# Shaping a minibinder for a bacterial tail assembly chaperone

The target is a tail assembly chaperone from bacteria, or possibly one domain of it. Its site spans helices, strands and loops, mixing exposed hydrophobic side chains with many charges.

Target sequence: MKATAKLTELMDSMEMQSEDWLYRYDRKTGKVAMVERSTYHAIEAQEDEDLDESDEEVVLARAMVEDAKGRFIDLPDKFDFHEYHQMERFIRTVEDAAVADELWRAIKGKGAFRYFKDVAARHGLLDAWYRFLDEAAKAFVIRWAEFNEVPFEDDTAGRRK

Starting binder, 63 residues: SDDDRDEIEDLFRRLKRPMVMRFREIRDDIDDDPDDDDAREEIKRLHKRFKQLLKIYRKLMKQ

Computed backbone of the complex, before any changes:
Amino acid sequence: MKATAKLTELMDSMEMQSEDWLYRYDRKTGKVAMVERSTYHAIEAQEDEDLDESDEEVVLARAMVEDAKGRFIDLPDKFDFHEYHQMERFIRTVEDAAVADELWRAIKGKGAFRYFKDVAARHGLLDAWYRFLDEAAKAFVIRWAEFNEVPFEDDTAGRRK
Amino acid sequence: SDDDRDEIEDLFRRLKRPMVMRFREIRDDIDDDPDDDDAREEIKRLHKRFKQLLKIYRKLMKQ
């Protein structure tokens, strides 16, 4: 049987990426693998004598380091998603010109994300913004999955509320 | 059983979702202020909690 990814797991993992944790899609299991970058780099540098080989994370990190056949692939990069551009796209859908103008002013300075969310909340648009952002993220992840030939299941129905 | 697995999967998804939403909020704070050390520390704590949740989930799903 072919392993299949769940869209919600891919989308969530893209959101959770950070400088300390490595997330990769595992073609063998159809799941996202998560390891500390310090563990990964210790194994890569062969400085791994203190690591507990019974630890599932250590086993997984070793499999990632030793991967020669493309079993583990990088997730979509959140910087390529361009969340600021999604704010611009959302503002273009706002019918009330005065509200749209206030939102445009909010994103043009420091603290753009926080100021945008404050303005959206005041006008009752915050839920609409999160739905828009989720749909954009879903489309982005689907394009990534298609490009990388990752079979997937659309399990997002529970998130449309 | 298959019913037990479905219940464990549903519980995992329910516990995970607020963590992911919190990651999104913190990420936006860091994008607005890259030098926010409190936000970076909060992400580390949240990852530890998620790692613990994932370990429990994997143990329960193991057959």
């Amino acid at each position: 049987m072919k392993a299949t990814a769940k869209l919600t797991e891919l989308m969530d993992s893209m959101e959770m990426q950070s400088e300390d944790w490595l997330y990769r899609y595992d073609r063998k299991t159809g799941k996202v693998a998560m390891v500390e970058r310090s563990t990964y780099h210790a194994i890569e540098a062969q400085e791994d004598e203190d690591l507990d080989e019974s630890d599932e994370e250590v086993v997984l990190a070793r499999a990632m380091v030793e991967d020669a056949k493309g079993r583990f692939i990088d997730l979509p990069d959140k910087f390529d998603f361009h969340e600021y551009h999604q704010m611009e796209r959302f503002i273009r859908t706002v019918e009330d010109a005065a509200v749209a103008d206030e939102l445009w002013r909010a994103i043009k300075g420091k603290g753009a994300f926080r100021y945008f969310k404050d303005v959206a909340a005041r006008h009752g648009l915050l839920d609409a913004w999160y739905r828009f952002l989720d749909e954009a993220a879903k489309a982005f992840v689907i394009r990534w999955a298609e490009f990388n030939e990752v079979p997937f299941e659309d399990d997002t129905a529970g998130r449309r509320k | 059983s298959d019913d037990d697995r479905d219940e464990i999967e549903d519980l995992f998804r329910r516990l995970k979702r607020p963590m992911v939403m919190r990651f999104r909020e913190i990420r936006d704070d860091i994008d607005d202020d890259p030098d926010d050390d409190d936000a970076r520390e909060e992400i580390k704590r949240l990852h530890k909690r998620f790692k613990q949740l994932l370990k429990i989930y994997r143990k329960l799903m193991k057959q």

All structures here are computed, so every effect on binding is a prediction rather than a measurement.

The binder's first helix runs past target Asp12, Glu15 and Met16 toward Phe113, while its second meets target Trp21 and Met34. Edits always refer to the binder. Each variant is built from and compared with the baseline, the best design so far.

## Around target Met16 and Trp21

In which direction do V20A, F23L, K44F and H47Y together push predicted binding?

Result: Downward. In the first helix, Ala20 and Leu23 keep their target partners with smaller side chains. In the second, Phe44 finds no partner, and Tyr47 gains a hydrogen bond to the backbone of target Gln17 but loses the one to target Tyr23. Thinner packing and the loss of salt bridges elsewhere may contribute.

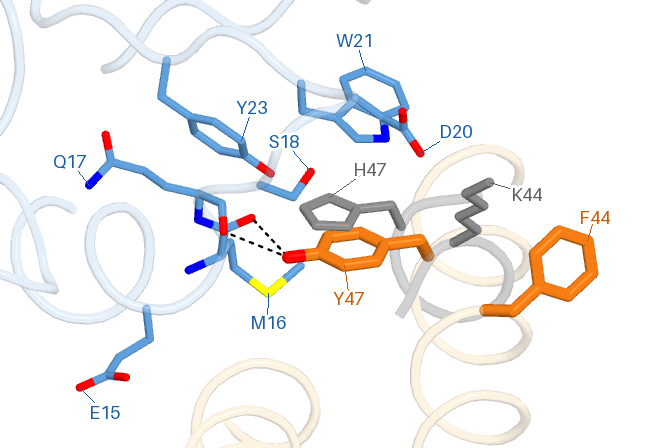
H47Y and K44F near target Met16, Asp20, Trp21 and Tyr23, with old side chains gray, new ones orange and target residues blue. Throughout, dashed lines are the polar contacts of just the one model drawn; only those that persist from model to model count as bonds in the text.

Is R27N with H47L predicted to be a gain-of-affinity pair?

Result: No, modelled affinity is about unchanged. Asn27 trades salt bridges with target Glu15 and Glu83 for a hydrogen bond to the Glu15 backbone, and escapes the like charge of target Lys78. Leu47 gives up histidine's hydrogen bonds but still touches target Trp21. The pair is set aside.

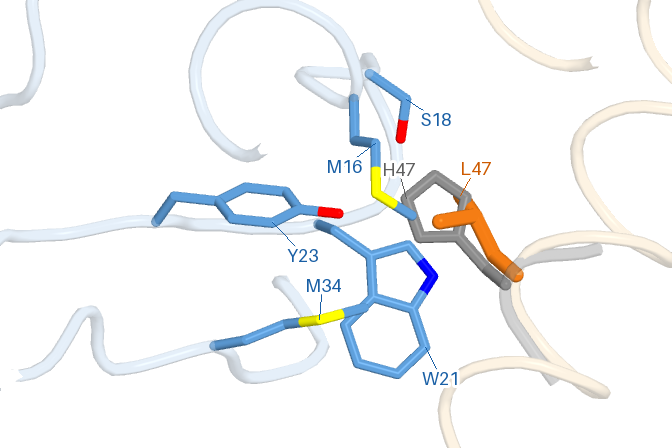
H47L beside target Met16, Trp21 and Tyr23.

## The Phe113 region and the central contacts

Is the E9K, D32S, F50K and R58E variant predicted to bind less well than the baseline?

Result: Yes, much weaker binding is predicted, and the variant cannot be placed reliably. In the baseline, binder Glu9 pairs with target Lys6, binder Asp32 hydrogen-bonds to the target backbone from Ala112 to Arg114, and binder Phe50 lies against target Met16 and Met34. Disrupting any of these could be costly.

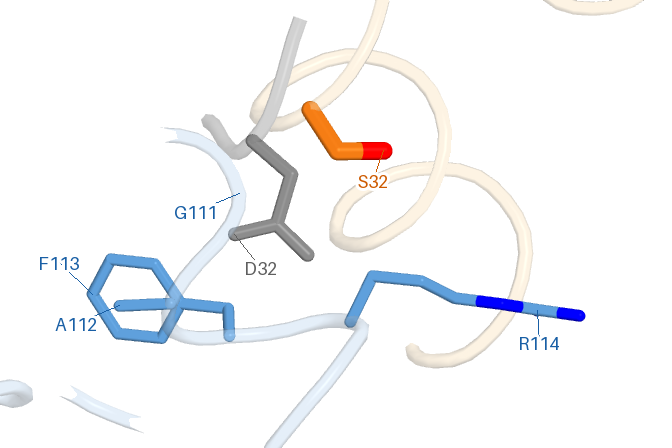
D32S beside target Gly111, Ala112, Phe113 and Arg114.

Which way do R17M, V20T, D28S and F50H move predicted binding?

Result: Sharply down, with no trustworthy bound arrangement. The edits remove the charges that pair binder Arg17 with target Asp134 and binder Asp28 with target Lys117. They also put polar groups where the baseline meets target Met16, a plausible further cost.

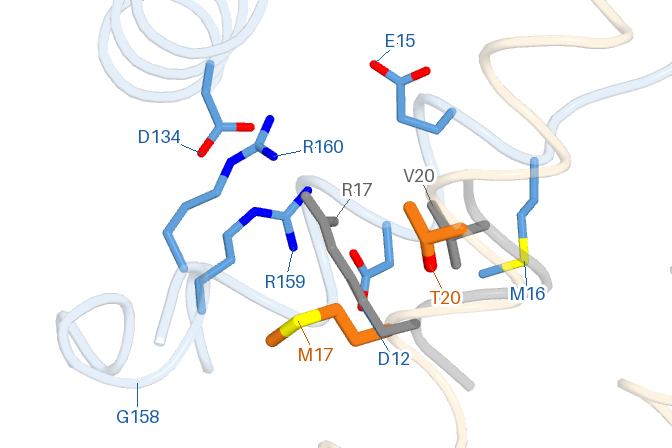
V20T and R17M near target Asp12, Glu15, Met16, Asp134 and Arg159.

Do D28V and D31E raise computed affinity?

Result: No, they reduce it. Both positions still touch target Phe113, but Val28 cannot keep the salt bridge to target Lys117, and the longer Glu31 brings its negative charge near target Glu83. A poorer charge match is the likely cause.

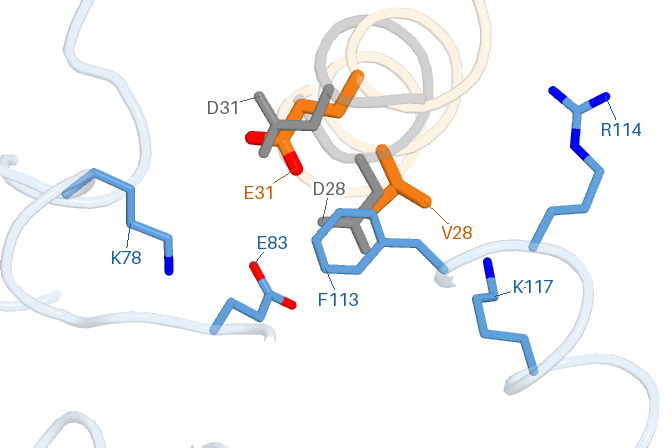
D28V and D31E near target Glu83, Phe113 and Lys117.

Should the R13W and V20T variant be expected to bind less well than the baseline?

Result: Yes, weaker binding is expected. Trp13 relieves a like-charge approach to target Lys6 and rests against target Thr8 and Arg159. Thr20 slips away from target Glu15 and stays beside target Asp12 and Met16, where its hydroxyl may suit the methionine poorly. Neither edit is isolated.

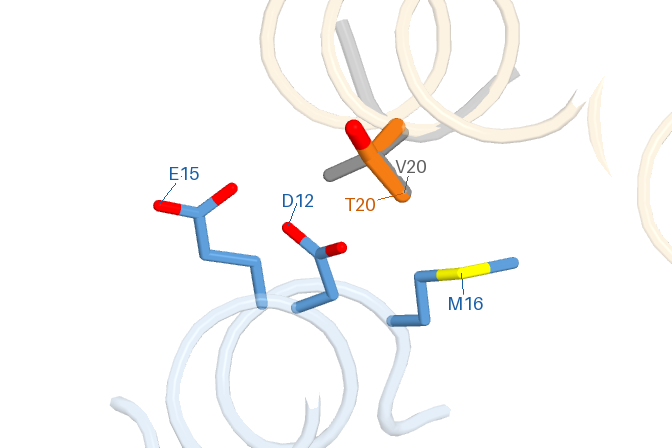
V20T beside target Asp12, Glu15 and Met16.

## The second helix and its surroundings

In which direction do R27N, D31N, H47L and K51Y push modelled binding?

Result: Upward, and this variant becomes the baseline. Tyr51 exchanges lysine's salt bridges with target Glu36 and Glu57 for ring contact with target Trp21, Met34 and Glu57. Leu47 lies against target Met16 and Trp21, Asn31 stays on target Phe113 without a charge, and Asn27 only grazes target Lys78.

Since R27N and H47L made little difference as a pair, the gain probably involves D31N, K51Y or both. Broader hydrophobic coverage is a plausible reason.

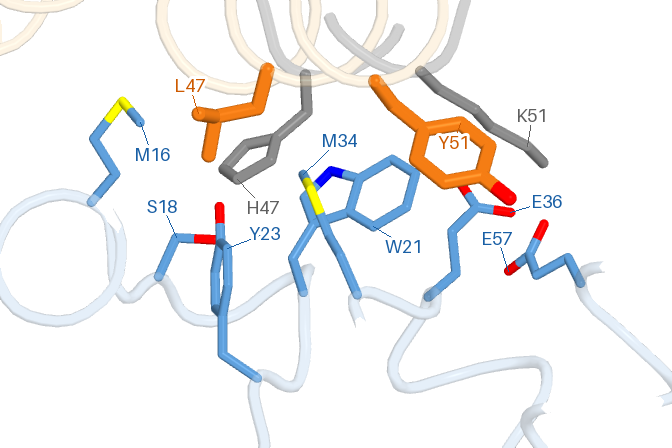
H47L and K51Y near target Met16, Trp21, Met34, Glu36 and Glu57.

Are K55R and K62R predicted to be gain-of-affinity substitutions?

Result: No, computed affinity holds roughly level, so the baseline stays. Neither original lysine has a lasting target contact. Arg55 brushes target Asp55 and Glu56, and Arg62 forms a salt bridge with that glutamate, which may be too exposed to water to add much.

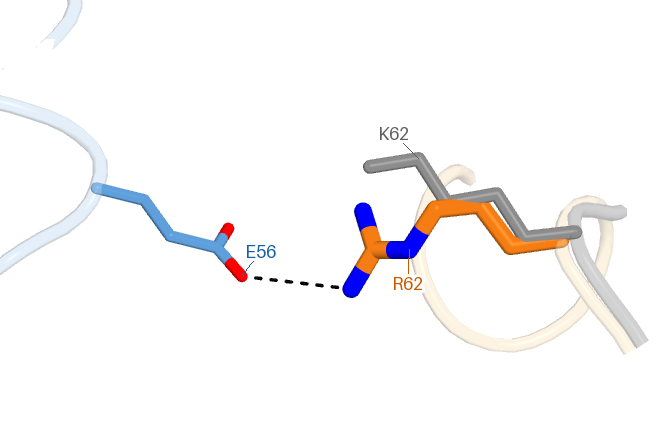
K62R beside target Glu56.

Is weaker binding expected from the R13Q, F50N, Y57M and R58E variant?

Result: Yes, far weaker binding is expected. Asn50 touches target Met16 but no longer Met34, leaving a small polar group on a hydrophobic patch. Gln13 and Glu58 lose salt bridges to target Asp155 and Glu9, respectively, while Met57 gives up only a faint contact. The missing ring at position 50 is one suspect.

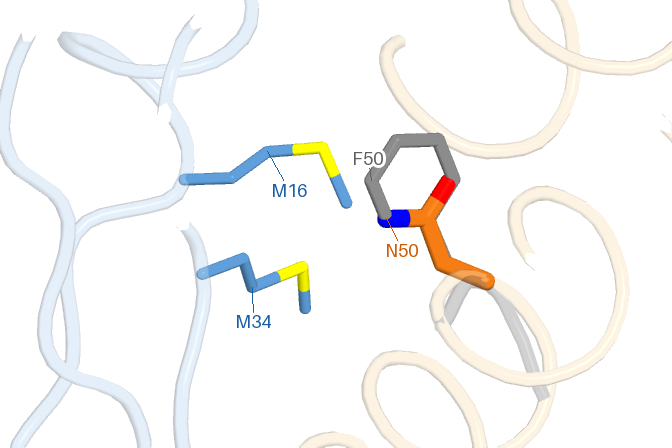
F50N beside target Met16 and Met34.

## Asp28 and the hydrophobic contacts

Where do E9L, D28V, N31F and F50I send predicted binding?

Result: Steeply downward. Phe31 spreads across target Phe79, Glu83 and Phe113, but Leu9 and Val28 lose salt bridges to target Lys6 and Lys117, respectively. Ile50 does not reach target Met34, suggesting that hydrophobicity alone may not replace phenylalanine's size and shape.

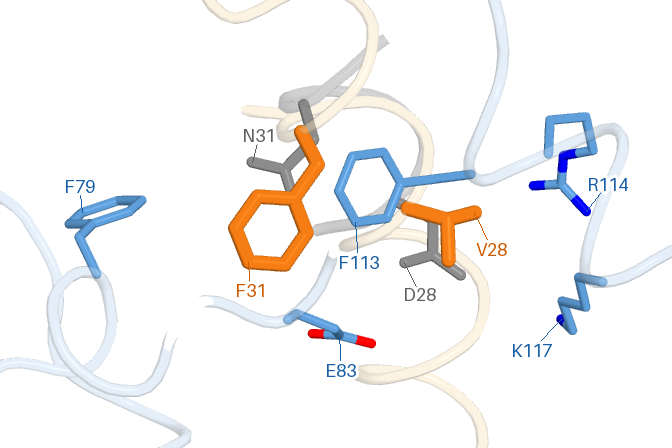
D28V and N31F near target Phe79, Glu83, Phe113 and Lys117.

Is the combination of F23L, D28V, L54A and R58F predicted to improve affinity?

Result: No, modelled affinity drops greatly. Leu23 keeps target Met16 but loses Glu15, and Ala54 hardly reaches target Met34, which leucine covered. Val28 again forfeits target Lys117, and Phe58 abandons arginine's contacts without making new ones. Several losses may be adding up.

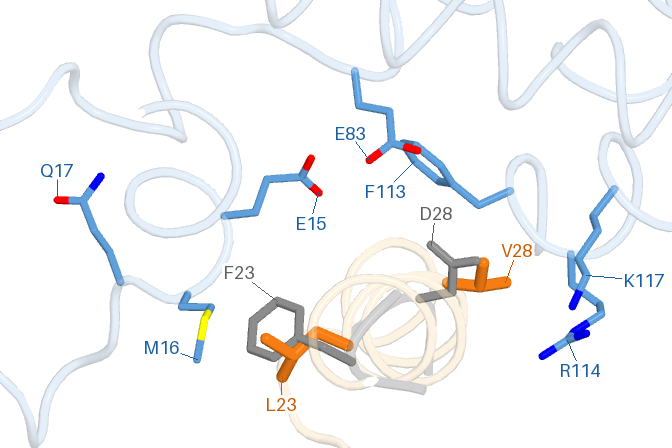
D28V and F23L near target Glu15, Met16, Phe113 and Lys117.

Is the E9G, D28S, R40H and K48L variant expected to bind less well than the baseline?

Result: Yes, weaker binding is expected. Gly9 and His40 lose salt bridges to target Lys6 and Glu19, respectively. Ser28 keeps a hydrogen bond to target Lys117 but leaves target Phe113, and Leu48, like the lysine, merely skims target Trp21. Lost charge pairing probably contributes.

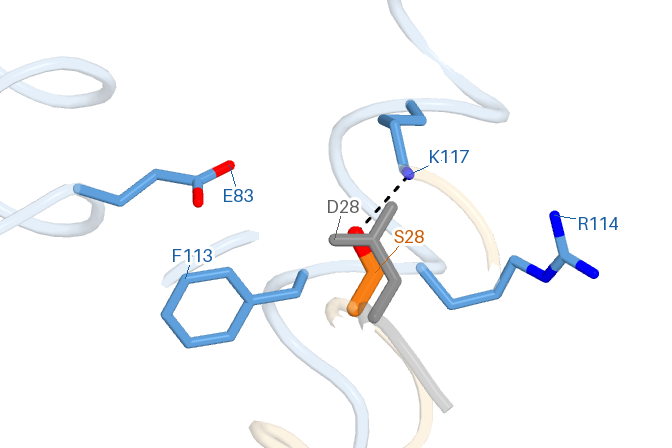
D28S near target Phe113 and Lys117.

## Around target Asp12 and Met34

In which direction do K16E and Y51F push computed binding?

Result: Strongly downward. Glu16 turns a salt bridge with target Asp12 into a meeting of like charges. Phe51 keeps target Trp21 and Met34 and swaps target Glu57 for Tyr23. The charge reversal looks the likelier culprit, though binder Phe50 also loses touch with target Met34.

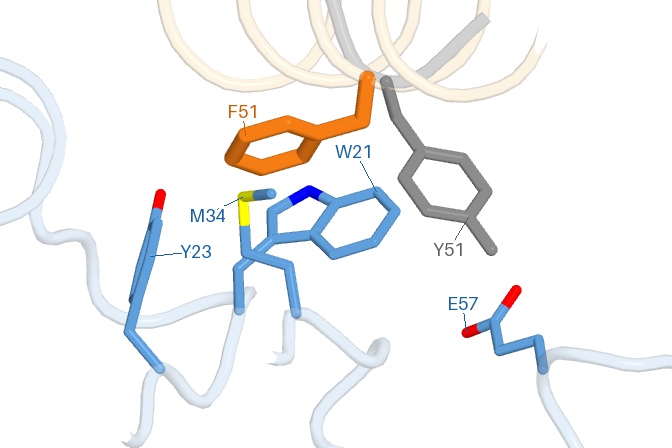
Y51F beside target Trp21, Tyr23, Met34 and Glu57.

Do D10A, K44R, F50G and R58E bring a predicted gain in affinity?

Result: No, they bring a large predicted loss. Position 10 stays out of contact, and Arg44 gains salt bridges with target Glu19 and Asp20. However, Gly50 leaves target Met16 and Met34 without the ring and may loosen the helix. Glu58 gives up target Glu9, Lys31 and Val32.

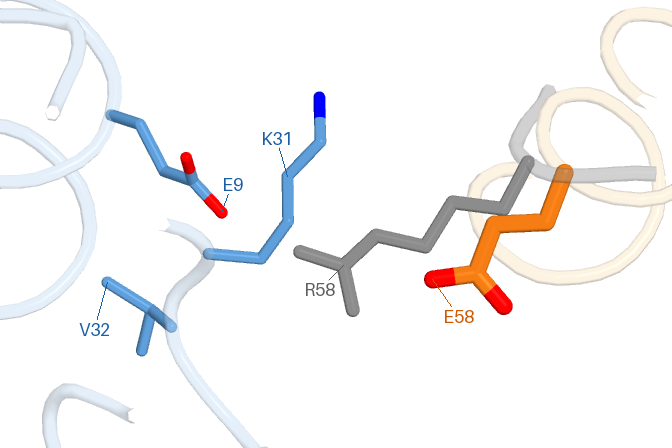
R58E near target Glu9, Lys31 and Val32.

Would the V20Y and K48V variant be predicted to bind less well than the baseline?

Result: Yes, much weaker binding is predicted. Val48 loses only a glancing contact with target Trp21. Tyr20 hydrogen-bonds to target Glu15, but binder Arg24 loses its salt bridge to that residue, and binder Arg17 loses target Asp134. The large ring probably crowds a space that suits valine.

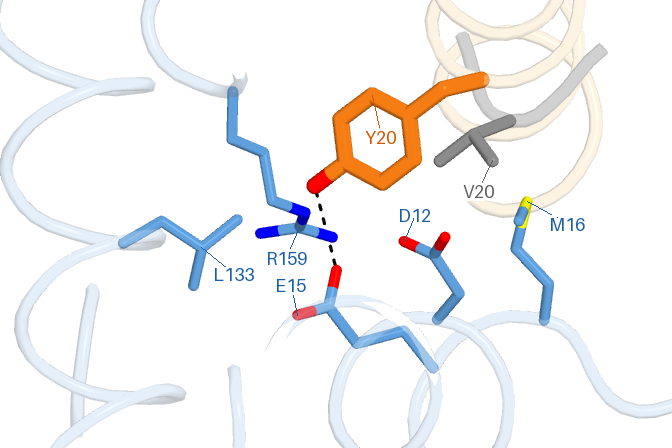
V20Y near target Asp12, Glu15 and Met16.

## The charged rim and the first helix

Which way do E25D and R58E move predicted binding?

Result: Upward, and both edits enter the baseline. Binder Glu25 had no steady partner, whereas the shorter Asp25 forms salt bridges with target Arg114 and Lys117. Glu58 loses the salt bridge to target Glu9 and approaches target Glu56, which looks unfavorable.

The contacts point to E25D, though it is never tested alone. The earlier variants containing R58E all replaced binder Phe50 too, which strengthens the case for that ring.

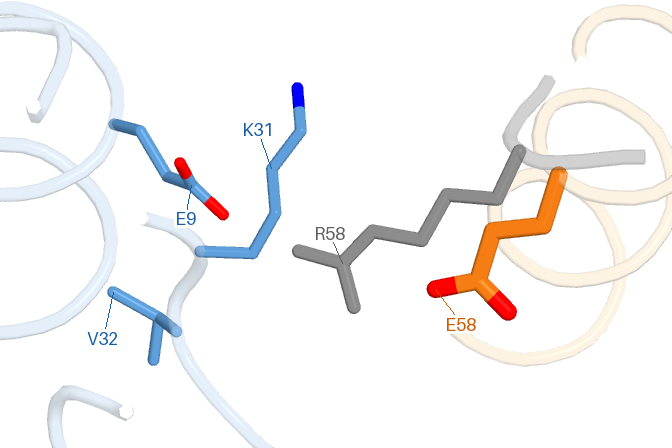
R58E with target Glu9, Lys31 and Val32.

Are K16E and F23V predicted to be gain-of-affinity substitutions?

Result: No, computed affinity falls. Glu16 again faces the like charge of target Asp12, although binder Arg17 now pairs with that aspartate. Val23 keeps target Met16 but loses Glu15. The repeated decline with K16E suggests that position 16 prefers a positive charge.

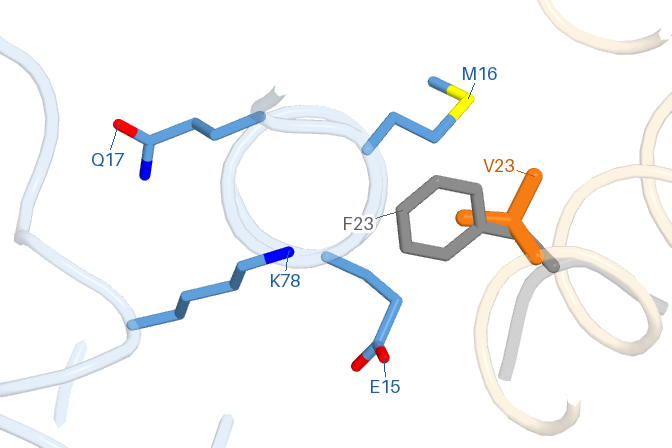
F23V beside target Glu15 and Met16.

Should the F12Y and F23I variant be expected to bind less well than the baseline?

Result: No, comparable binding is expected, and the baseline stands. Position 12 makes no lasting target contact either way. Ile23 loses target Glu15 but retains Met16, so an aromatic ring seems optional here.

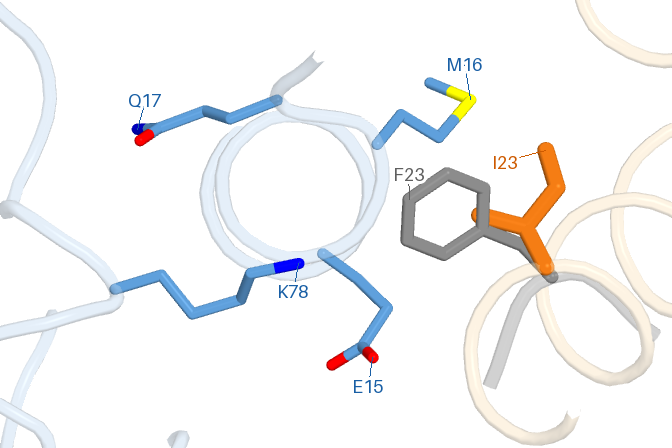
F23I beside target Glu15 and Met16.

In which direction do D29F, N31F, R40K and Y51N push predicted binding?

Result: Far downward, and no dependable complex emerges. The edits remove the charge pairing binder Asp29 with target Arg114 and the ring covering target Trp21 and Met34. They also alter the residues facing target Phe113 and Glu19. Without a reliable structure, the cause stays open.

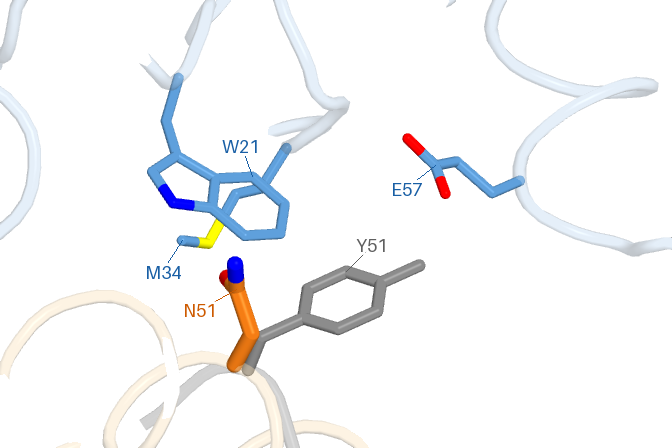
Y51N near target Trp21, Met34 and Glu57, with the variant laid onto the baseline's pose.

## What the target wants from a binder

The best design carries E25D, R27N, D31N, H47L, K51Y and R58E. It is predicted to bind far better than the start, and its interface is modelled with confidence.

Final sequence: SDDDRDEIEDLFRRLKRPMVMRFRDINDDINDDPDDDDAREEIKRLLKRFYQLLKIYEKLMKQ

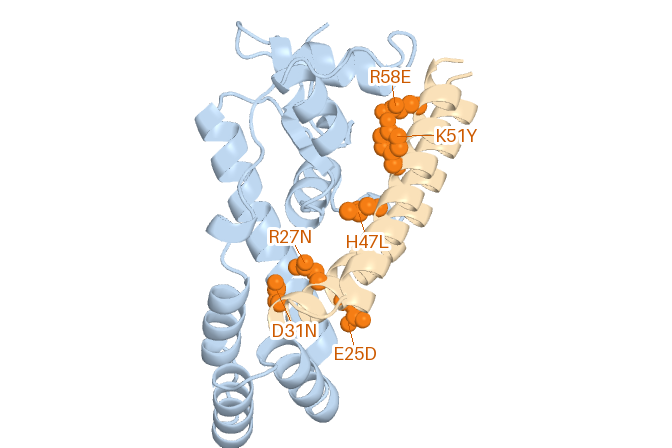
The final complex, with the target pale blue, the binder pale orange and side chains that differ from the start as orange spheres.

Because edits come in groups, preferences at single positions are inferences. The predictions favor a hydrophobic center over target Met16, Trp21 and Met34, supplied by binder Leu47, Phe50, Tyr51 and Leu54. Phenylalanine at 50 has the most consistent support. Nearby, they favor a compact valine at 20 and phenylalanine or isoleucine at 23.

Around that center, they favor matched charges. Binder Lys16, Arg17 and Arg24 meet target Asp12, Glu15 and Asp134, while binder Glu9 and Arg40 pair with target Lys6 and Glu19. Binder Asp25, Asp28 and Asp29 face target Arg114 and Lys117. Beside target Phe113, the best design places neutral Asn31 and the backbone-binding Asp32.

The predictions argue against replacing the ring at binder position 50, making 20 bulky or polar, putting an acid at 16, or removing the acid at 28. Extra salt bridges at the far end of the second helix appear to offer little.